Researcher: The target is an HNH endonuclease signature motif containing protein from Sporomusa.

Target sequence: MMVTPIPKTPRVSDRKTFERCKSETCEVDGSPTYGIGPHHIITRGASGPDIPENLIQLCWTCHYVKIPAGKYSQDFLFGVVGRRLRKSGEECRKAVRRAMGYAVT

Starting nanobody, numbered sequentially: QVQLQESGGGLVQPGGSLRLSCTASESISSFYIMGWYRQISGKERELVARIAIIDGMTDYSDSVKGRFTITRDNTKNTVYLQMNSLKRGDTAVYYCNAIVKIRGEVVQIWGQGTQVTVSS

In silico complex, binder last:
């Protein structure tokens, strides 16, 4: 009896949801966003899904400077998204993990 | 420390083109943002164009969209501003800017500026 490897779950990709999460104002500080797309809190490289709980619209400074400089934790960012979605940051993180195939057990 | 050197400014007729260059004294591969600002005489310094180094995303002021293009060449530690269809209102001193982390601190670095004059 051969054990067959479980296939890797594909990253959840959803262009319509990604586009709907765009905003003209930064969800952290209210600054104009100037058309950049939302940031993935769990990155695409880590298989972060295109769901509202994982997508945060940021201004250029937050997106390209503060995030890579380590200014904001993931818990903080999930908390910000949670305000928009009327749920806790932890509920947002759980939704993201569920979409990635975790926490079903 | 990191220094920025601009070049390519000058006198040009309306409708003409110029290409500005900004070369960093160090590798730009770890920089956050590089860009061009300008100061029109009597006005505050304003953003013209910027590029995020990590992914190449660009942003332009409304007054230059469609006419100016910012690009980068990481191998030459240089960003360029191609300015086409120049107007008299584009006359300004153009400054290169970089946002970079040095010794754990995020700082802005400015070039000395280069004059662009659009006149017949």
């Amino acid at each position: 009896m051969m054990v067959t490897p479980i296939p890797k779950t594909p990253r959840v990709s959803d262009r319509k949801t990604f586009e709907r999460c765009k905003s003209e104002t930064c969800e952290v500080d209210g600054s104009p966003t100037y058309g950049i797309g939302p940031h993935h809190i769990i990155t695409r490289g880590a298989s972060g899904p295109d769901i509202p709980e994982n997508l945060i619209q940021l201004c250029w400074t937050c997106h390209y400077v503060k995030i890579p400089a380590g200014k904001y934790s993931q818990d903080f960012l999930f908390g910000v998204v949670g305000r928009r979605l009327r749920k806790s940051g932890e509920e947002c993180r759980k939704a993201v993990r569920r979409a990635m195939g975790y926490a079903v057990t | 420390q990191v220094q920025l050197q601009e070049s390519g400014g000058g006198l040009v007729q309306p409708g003409g083109s110029l290409r500005l260059s900004c070369t960093a004294s160090e590798s730009i591969s770890s920089f956050y943002i590089m860009g061009w600002y300008r100061q029109i005489s009597g006005k505050e310094r304003e953003l013209v164009a910027r590029i995020a180094i990590i992914d190449g995303m660009t942003d332009y002021s409304d007054s230059v969209k469609g006419r100016f293009t910012i690009t980068r060449d990481n191998t030459k530690n240089t960003v360029y501003l191609q300015m086409n269809s120049l107007k008299r209102g584009d006359t300004a001193v153009y400054y290169c800017n970089a946002i970079v982390k040095i010794r754990g601190e995020v700082v802005q670095i400015w070039g000395q500026g280069t004059q662009v004059t659009v006149s017949s």

Modeller: All structures and outcomes here come from computational prediction, with no experimental measurement behind them.

Researcher: In the binder's CDR1, Tyr32 rests against target Val65, Pro68 and Ala69, and Ile33 against target Trp60, Tyr64 and Val65. Could p.Tyr32Pro + p.Ile33Asn give a tighter hold?

Modeller: No, the predicted hold is far looser, with no reliable pose. Both edits probably sacrifice hydrophobic contact, but their effects can't be separated here.

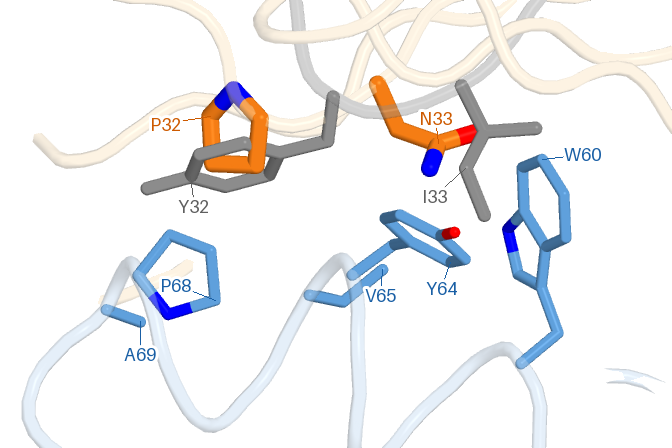
p.Tyr32Pro + p.Ile33Asn near target Trp60, Tyr64, Val65, Pro68 and Ala69, with old side chains gray, new ones orange and target residues blue. Here and below, any dashes link polar atoms that lie close in one sampled model; only those that persist from model to model count as bonds in the text.

Researcher: Does p.Ile33Val alone, beside that same Trp60, Tyr64 and Val65, improve binding?

Modeller: No, predicted binding is worse, and the pose is uncertain. Valine is one carbon shorter and may underfill this hydrophobic patch.

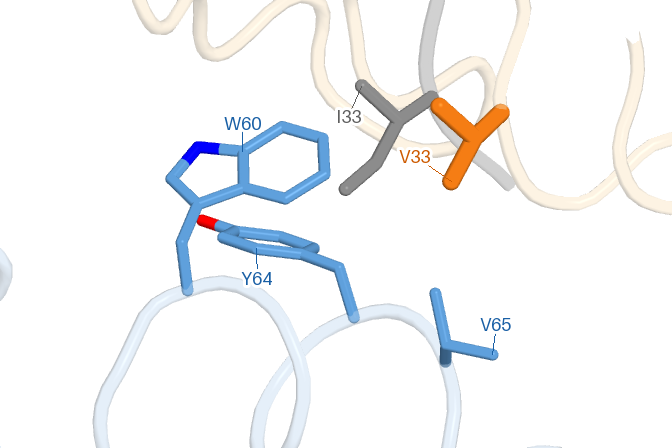
p.Ile33Val with target Trp60, Tyr64 and Val65.

Researcher: In CDR2, binder Ala52 touches target Trp60 and Tyr64, and binder Asp59 touches target Tyr34 and Trp60. Is p.Ala52Trp + p.Asp59Val an upgrade or a downgrade?

Modeller: A large predicted downgrade, without a trustworthy pose. Tryptophan may be too bulky for alanine's space, though the valine could also contribute.

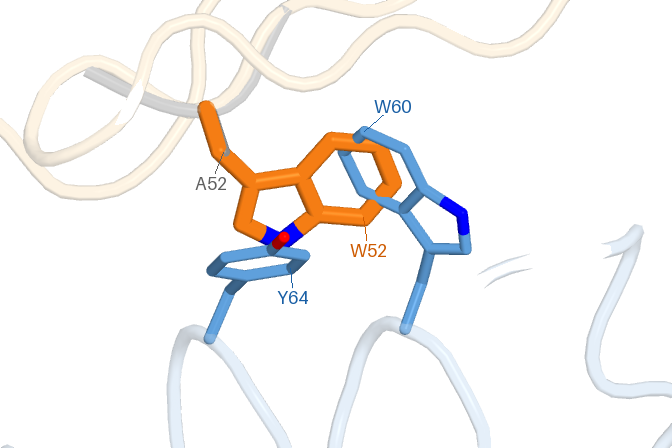
p.Ala52Trp overlaid on the earlier pose, with target Trp60 and Tyr64.

Researcher: Arg50, in the binder's CDR2, lies against target Trp60. Would p.Arg50Asn help or hurt?

Modeller: It is predicted to hurt badly, and no clear pose emerges. Asparagine lacks the length and positive charge that can favour packing against an aromatic ring.

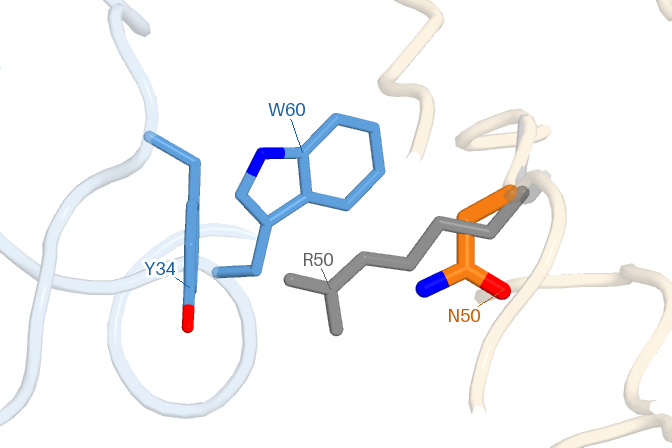
p.Arg50Asn overlaid on the earlier pose, with target Tyr34 and Trp60.

Researcher: Binder Tyr32 covers target Val65, Pro68 and Ala69. Is p.Tyr32Asp tighter or looser than the current lead, still the starting design?

Modeller: Much looser in the prediction, with its placement unresolved. A short, charged side chain probably suits this nonpolar surface poorly.

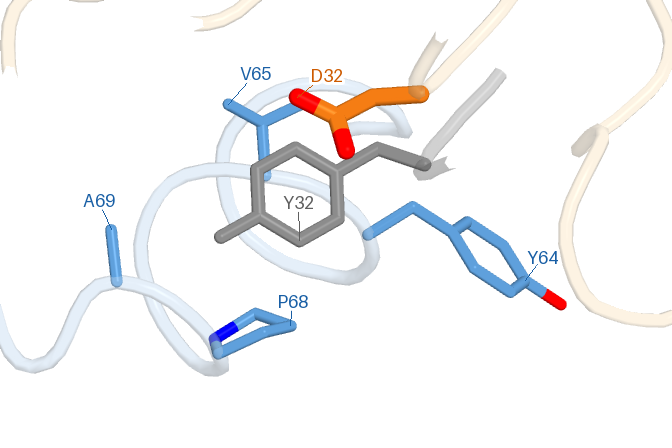
p.Tyr32Asp with target Tyr64, Val65, Pro68 and Ala69.

Researcher: Lys101, in the binder's CDR3, only grazes target Ala69. How would you characterise p.Lys101Thr?

Modeller: Favourable: predicted binding improves, and this candidate becomes the current lead. The threonine makes no consistent target contact, so the contacts don't explain the gain.

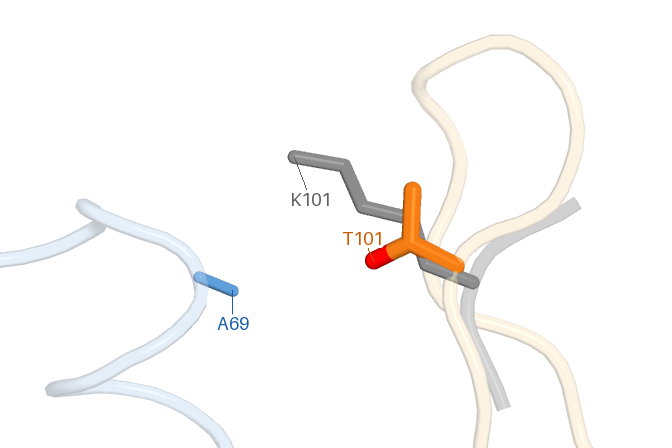
p.Lys101Thr with target Ala69.

Researcher: Binder Ile33 and CDR2's Met57 both touch target Trp60 and Tyr64, with Ile33 also reaching Val65. Could p.Ile33Val + p.Met57Ile tighten the hold?

Modeller: No, the modelled hold is far looser and the pose unreliable. The valine was already unfavourable alone. A branched isoleucine may also fit less well than flexible methionine, but that edit isn't isolated.

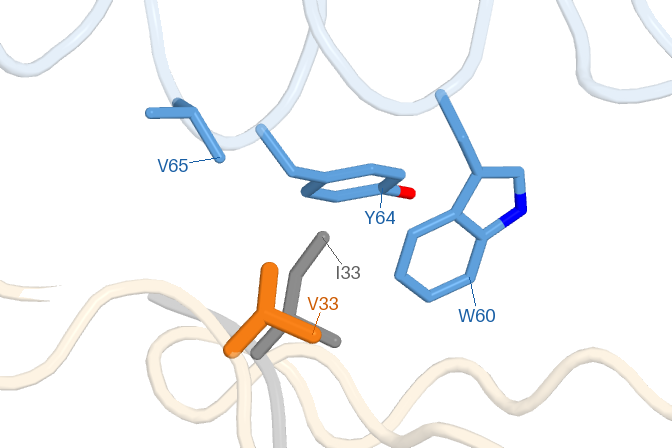
p.Ile33Val with target Trp60, Tyr64 and Val65.

Researcher: Binder Thr58, in CDR2, just brushes target Trp60. Does p.Thr58Pro improve binding?

Modeller: No, it is predicted to bind worse. The faint contact persists, so the cost may come from proline constraining the backbone between binder residues 57 and 59.

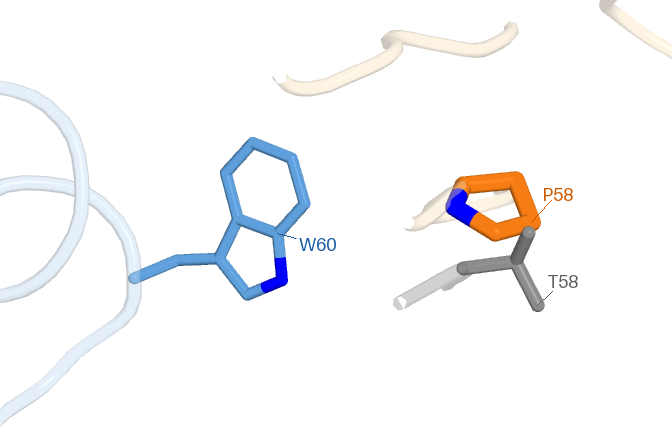
p.Thr58Pro with target Trp60.

Researcher: Binder Arg50 leans on target Trp60, which Thr58 only skims. Is p.Arg50Lys + p.Thr58Asn an upgrade or a downgrade?

Modeller: A predicted downgrade, although both contacts survive. Lysine keeps the charge but lacks arginine's flat guanidinium group, which may matter against tryptophan. Either edit could be responsible.

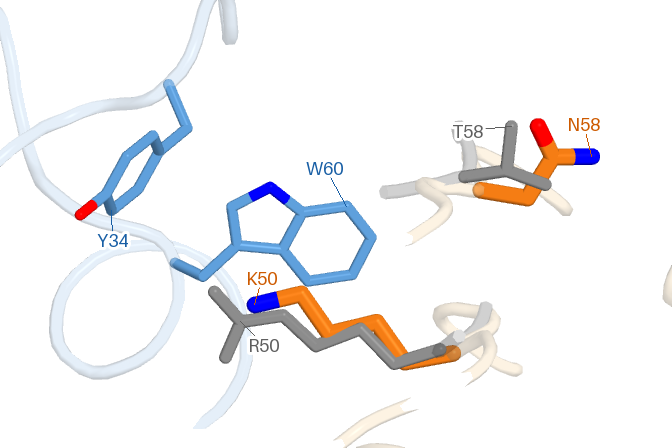
p.Arg50Lys + p.Thr58Asn with target Tyr34 and Trp60.

Researcher: Would p.Arg50Phe, replacing that arginine beside target Trp60 with a ring, help or hurt?

Modeller: It hurts greatly in the prediction, leaving no dependable pose. An aromatic ring is apparently no substitute for arginine's reach, shape and charge.

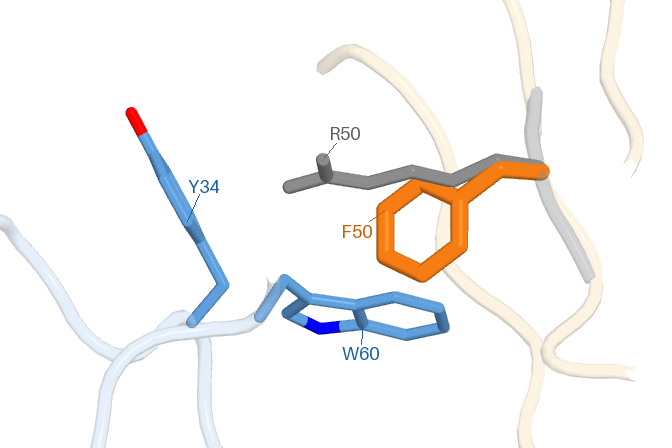
p.Arg50Phe overlaid on the earlier pose, with target Tyr34 and Trp60.

Researcher: Returning to binder Tyr32, on target Val65, Pro68 and Ala69, is p.Tyr32Met tighter or looser than the current lead?

Modeller: Looser, as modelled. Methionine reaches the same residues and costs less than aspartate did. That suggests nonpolar bulk is useful here, with tyrosine's broad ring fitting better.

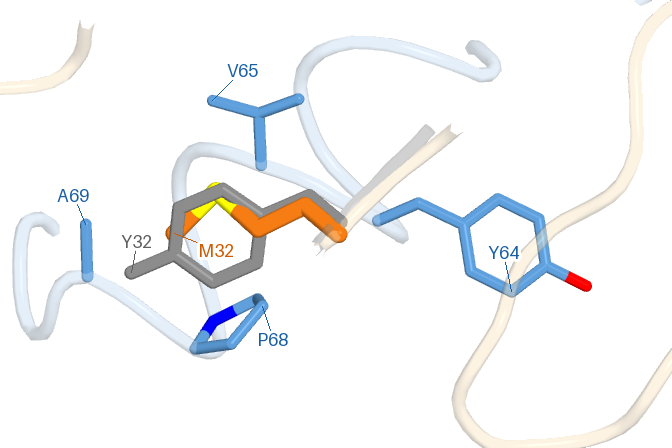
p.Tyr32Met with target Tyr64, Val65, Pro68 and Ala69.

Researcher: Binder Ala52 sits against target Trp60 and Tyr64. What is the effect of p.Ala52Met?

Modeller: Strongly unfavourable for predicted binding, and the pose is unsettled. As with the tryptophan candidate, the likely problem is too little room beside these target rings.

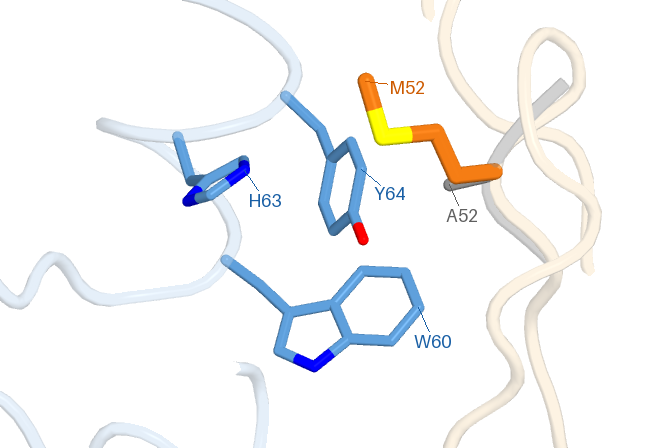
p.Ala52Met overlaid on the earlier pose, with target Trp60, His63 and Tyr64.

Researcher: In the current lead, binder Asp59 touches only target Trp60, while CDR3's Ile102 has no stable target contact. Could p.Asp59His + p.Ile102Val give a tighter hold?

Modeller: Yes, a much tighter predicted hold, making this the current lead, with Thr101 retained. His59 meets both Tyr34 and Trp60 of the target, while Val102 makes no regular contact. Histidine's ring plausibly suits those aromatics better than a carboxylate, though neither edit is tested alone.

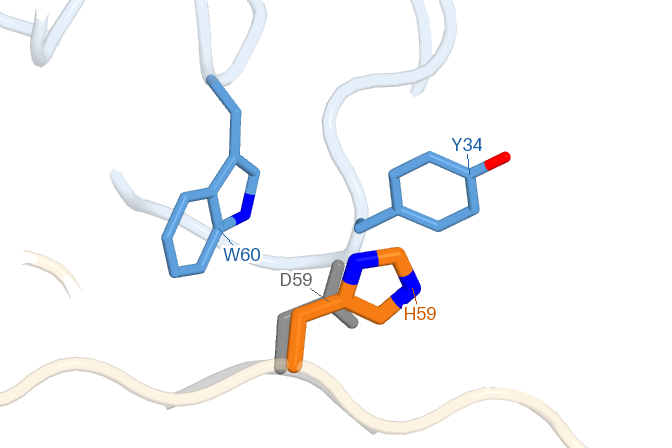
p.Asp59His with target Tyr34 and Trp60.

Researcher: Gly104, in the binder's CDR3, has no lasting contact with the target. Does p.Gly104Ser improve binding?

Modeller: No, it's predicted to be roughly neutral, so glycine stays. Serine doesn't engage the target either, which probably explains the indifference.

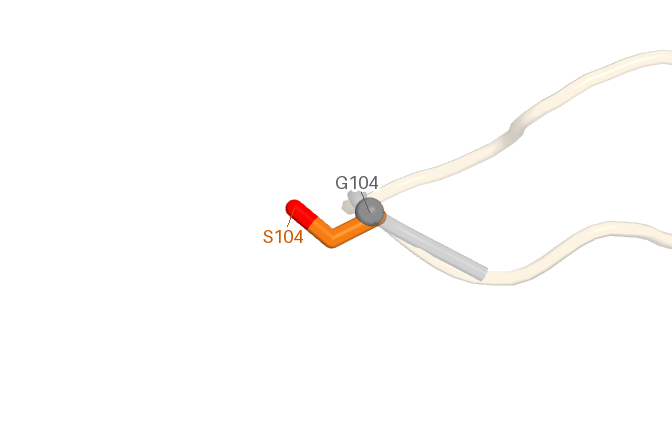
p.Gly104Ser, with no target residue close enough to draw.

Researcher: Binder Tyr32 still lies on target Val65, Pro68 and Ala69. Is p.Tyr32Pro by itself an upgrade or a downgrade?

Modeller: A large predicted downgrade. Proline touches target Tyr64 and Val65 but loses Pro68 and Ala69. In the binder's CDR3, Ile99 leaves target Val65 and Val106 picks up target Lys66. Losing the aromatic ring and stiffening CDR1 may shift the whole fit.

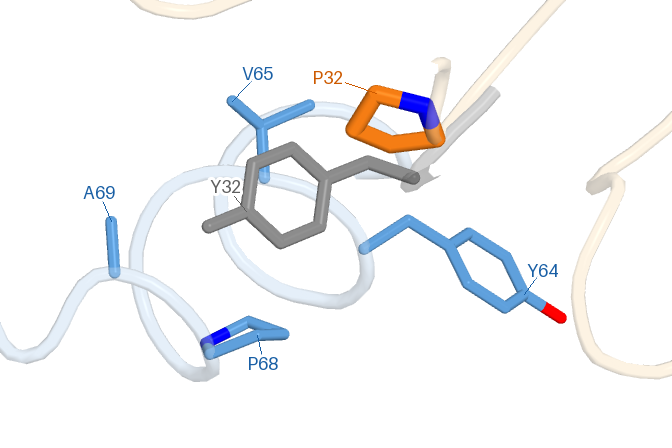
p.Tyr32Pro with target Tyr64, Val65, Pro68 and Ala69.

Researcher: Asp55, in the binder's CDR2, rests on target Tyr64 and hydrogen-bonds to it. Would p.Asp55Gly help or hurt?

Modeller: It is expected to hurt. Glycine keeps neither interaction, and binder Ile54 also loses contact with Tyr64. The aspartate probably helps hold this loop against the tyrosine.

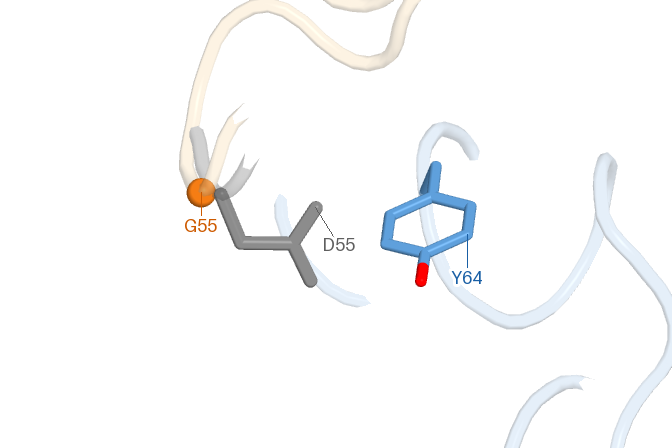
p.Asp55Gly with target Tyr64.

Researcher: Binder Arg50 contacts target Trp60, and binder Met57 now spans target Ile36, Trp60 and Tyr64. Is p.Arg50Ile + p.Met57Tyr tighter or looser than the current lead?

Modeller: Far looser by prediction, with no credible pose. Losing arginine could be enough, judging by its other replacements, so the tyrosine's own effect remains unknown.

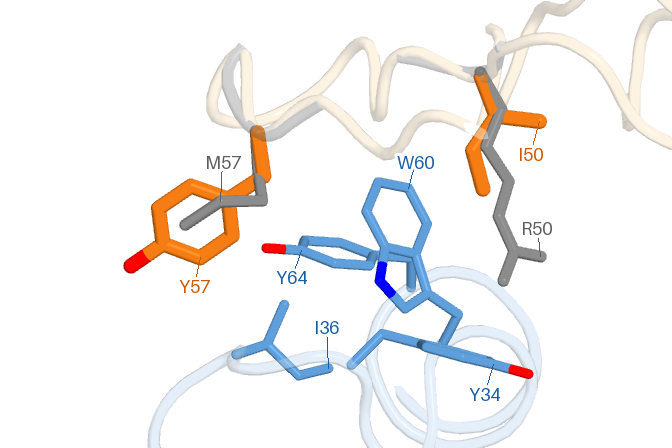
p.Arg50Ile + p.Met57Tyr overlaid on the earlier pose, with target Tyr34, Ile36, Trp60 and Tyr64.

Researcher: Which design comes out best overall?

Modeller: The one carrying p.Asp59His + p.Lys101Thr + p.Ile102Val. It is predicted to bind far better than the starting nanobody, with a confidently modelled interface.

Its sequence: QVQLQESGGGLVQPGGSLRLSCTASESISSFYIMGWYRQISGKERELVARIAIIDGMTHYSDSVKGRFTITRDNTKNTVYLQMNSLKRGDTAVYYCNAIVTVRGEVVQIWGQGTQVTVSS

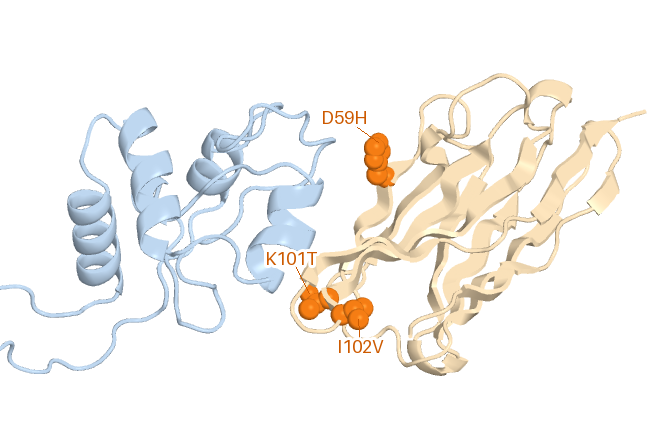
The final complex, with the target pale blue, the binder pale orange and side chains that differ from the start as orange spheres.

Researcher: What does this target want from a binder?

Modeller: The predictions favour close packing over the target's helical Trp60, Tyr64, Val65, Pro68 and Ala69, extending to Tyr34 and Ile36 in its loops.

In the binder, they favour tyrosine's broad ring at 32, isoleucine's full bulk at 33, arginine at 50 against target Trp60, a small side chain at 52, and aspartate at 55 to hydrogen-bond with target Tyr64. Flexible Met57 and ring-bearing His59 belong to the best design, though their edits come only in pairs. Binder Ile54, Ile99 and Val106 add hydrophobic contacts but are never varied. Threonine is preferred to lysine at 101, for unclear reasons.

The predictions argue against negative charge at 32, proline at 32 or 58, shortening 33, replacing Arg50, adding bulk at 52 and removing the side chain at 55.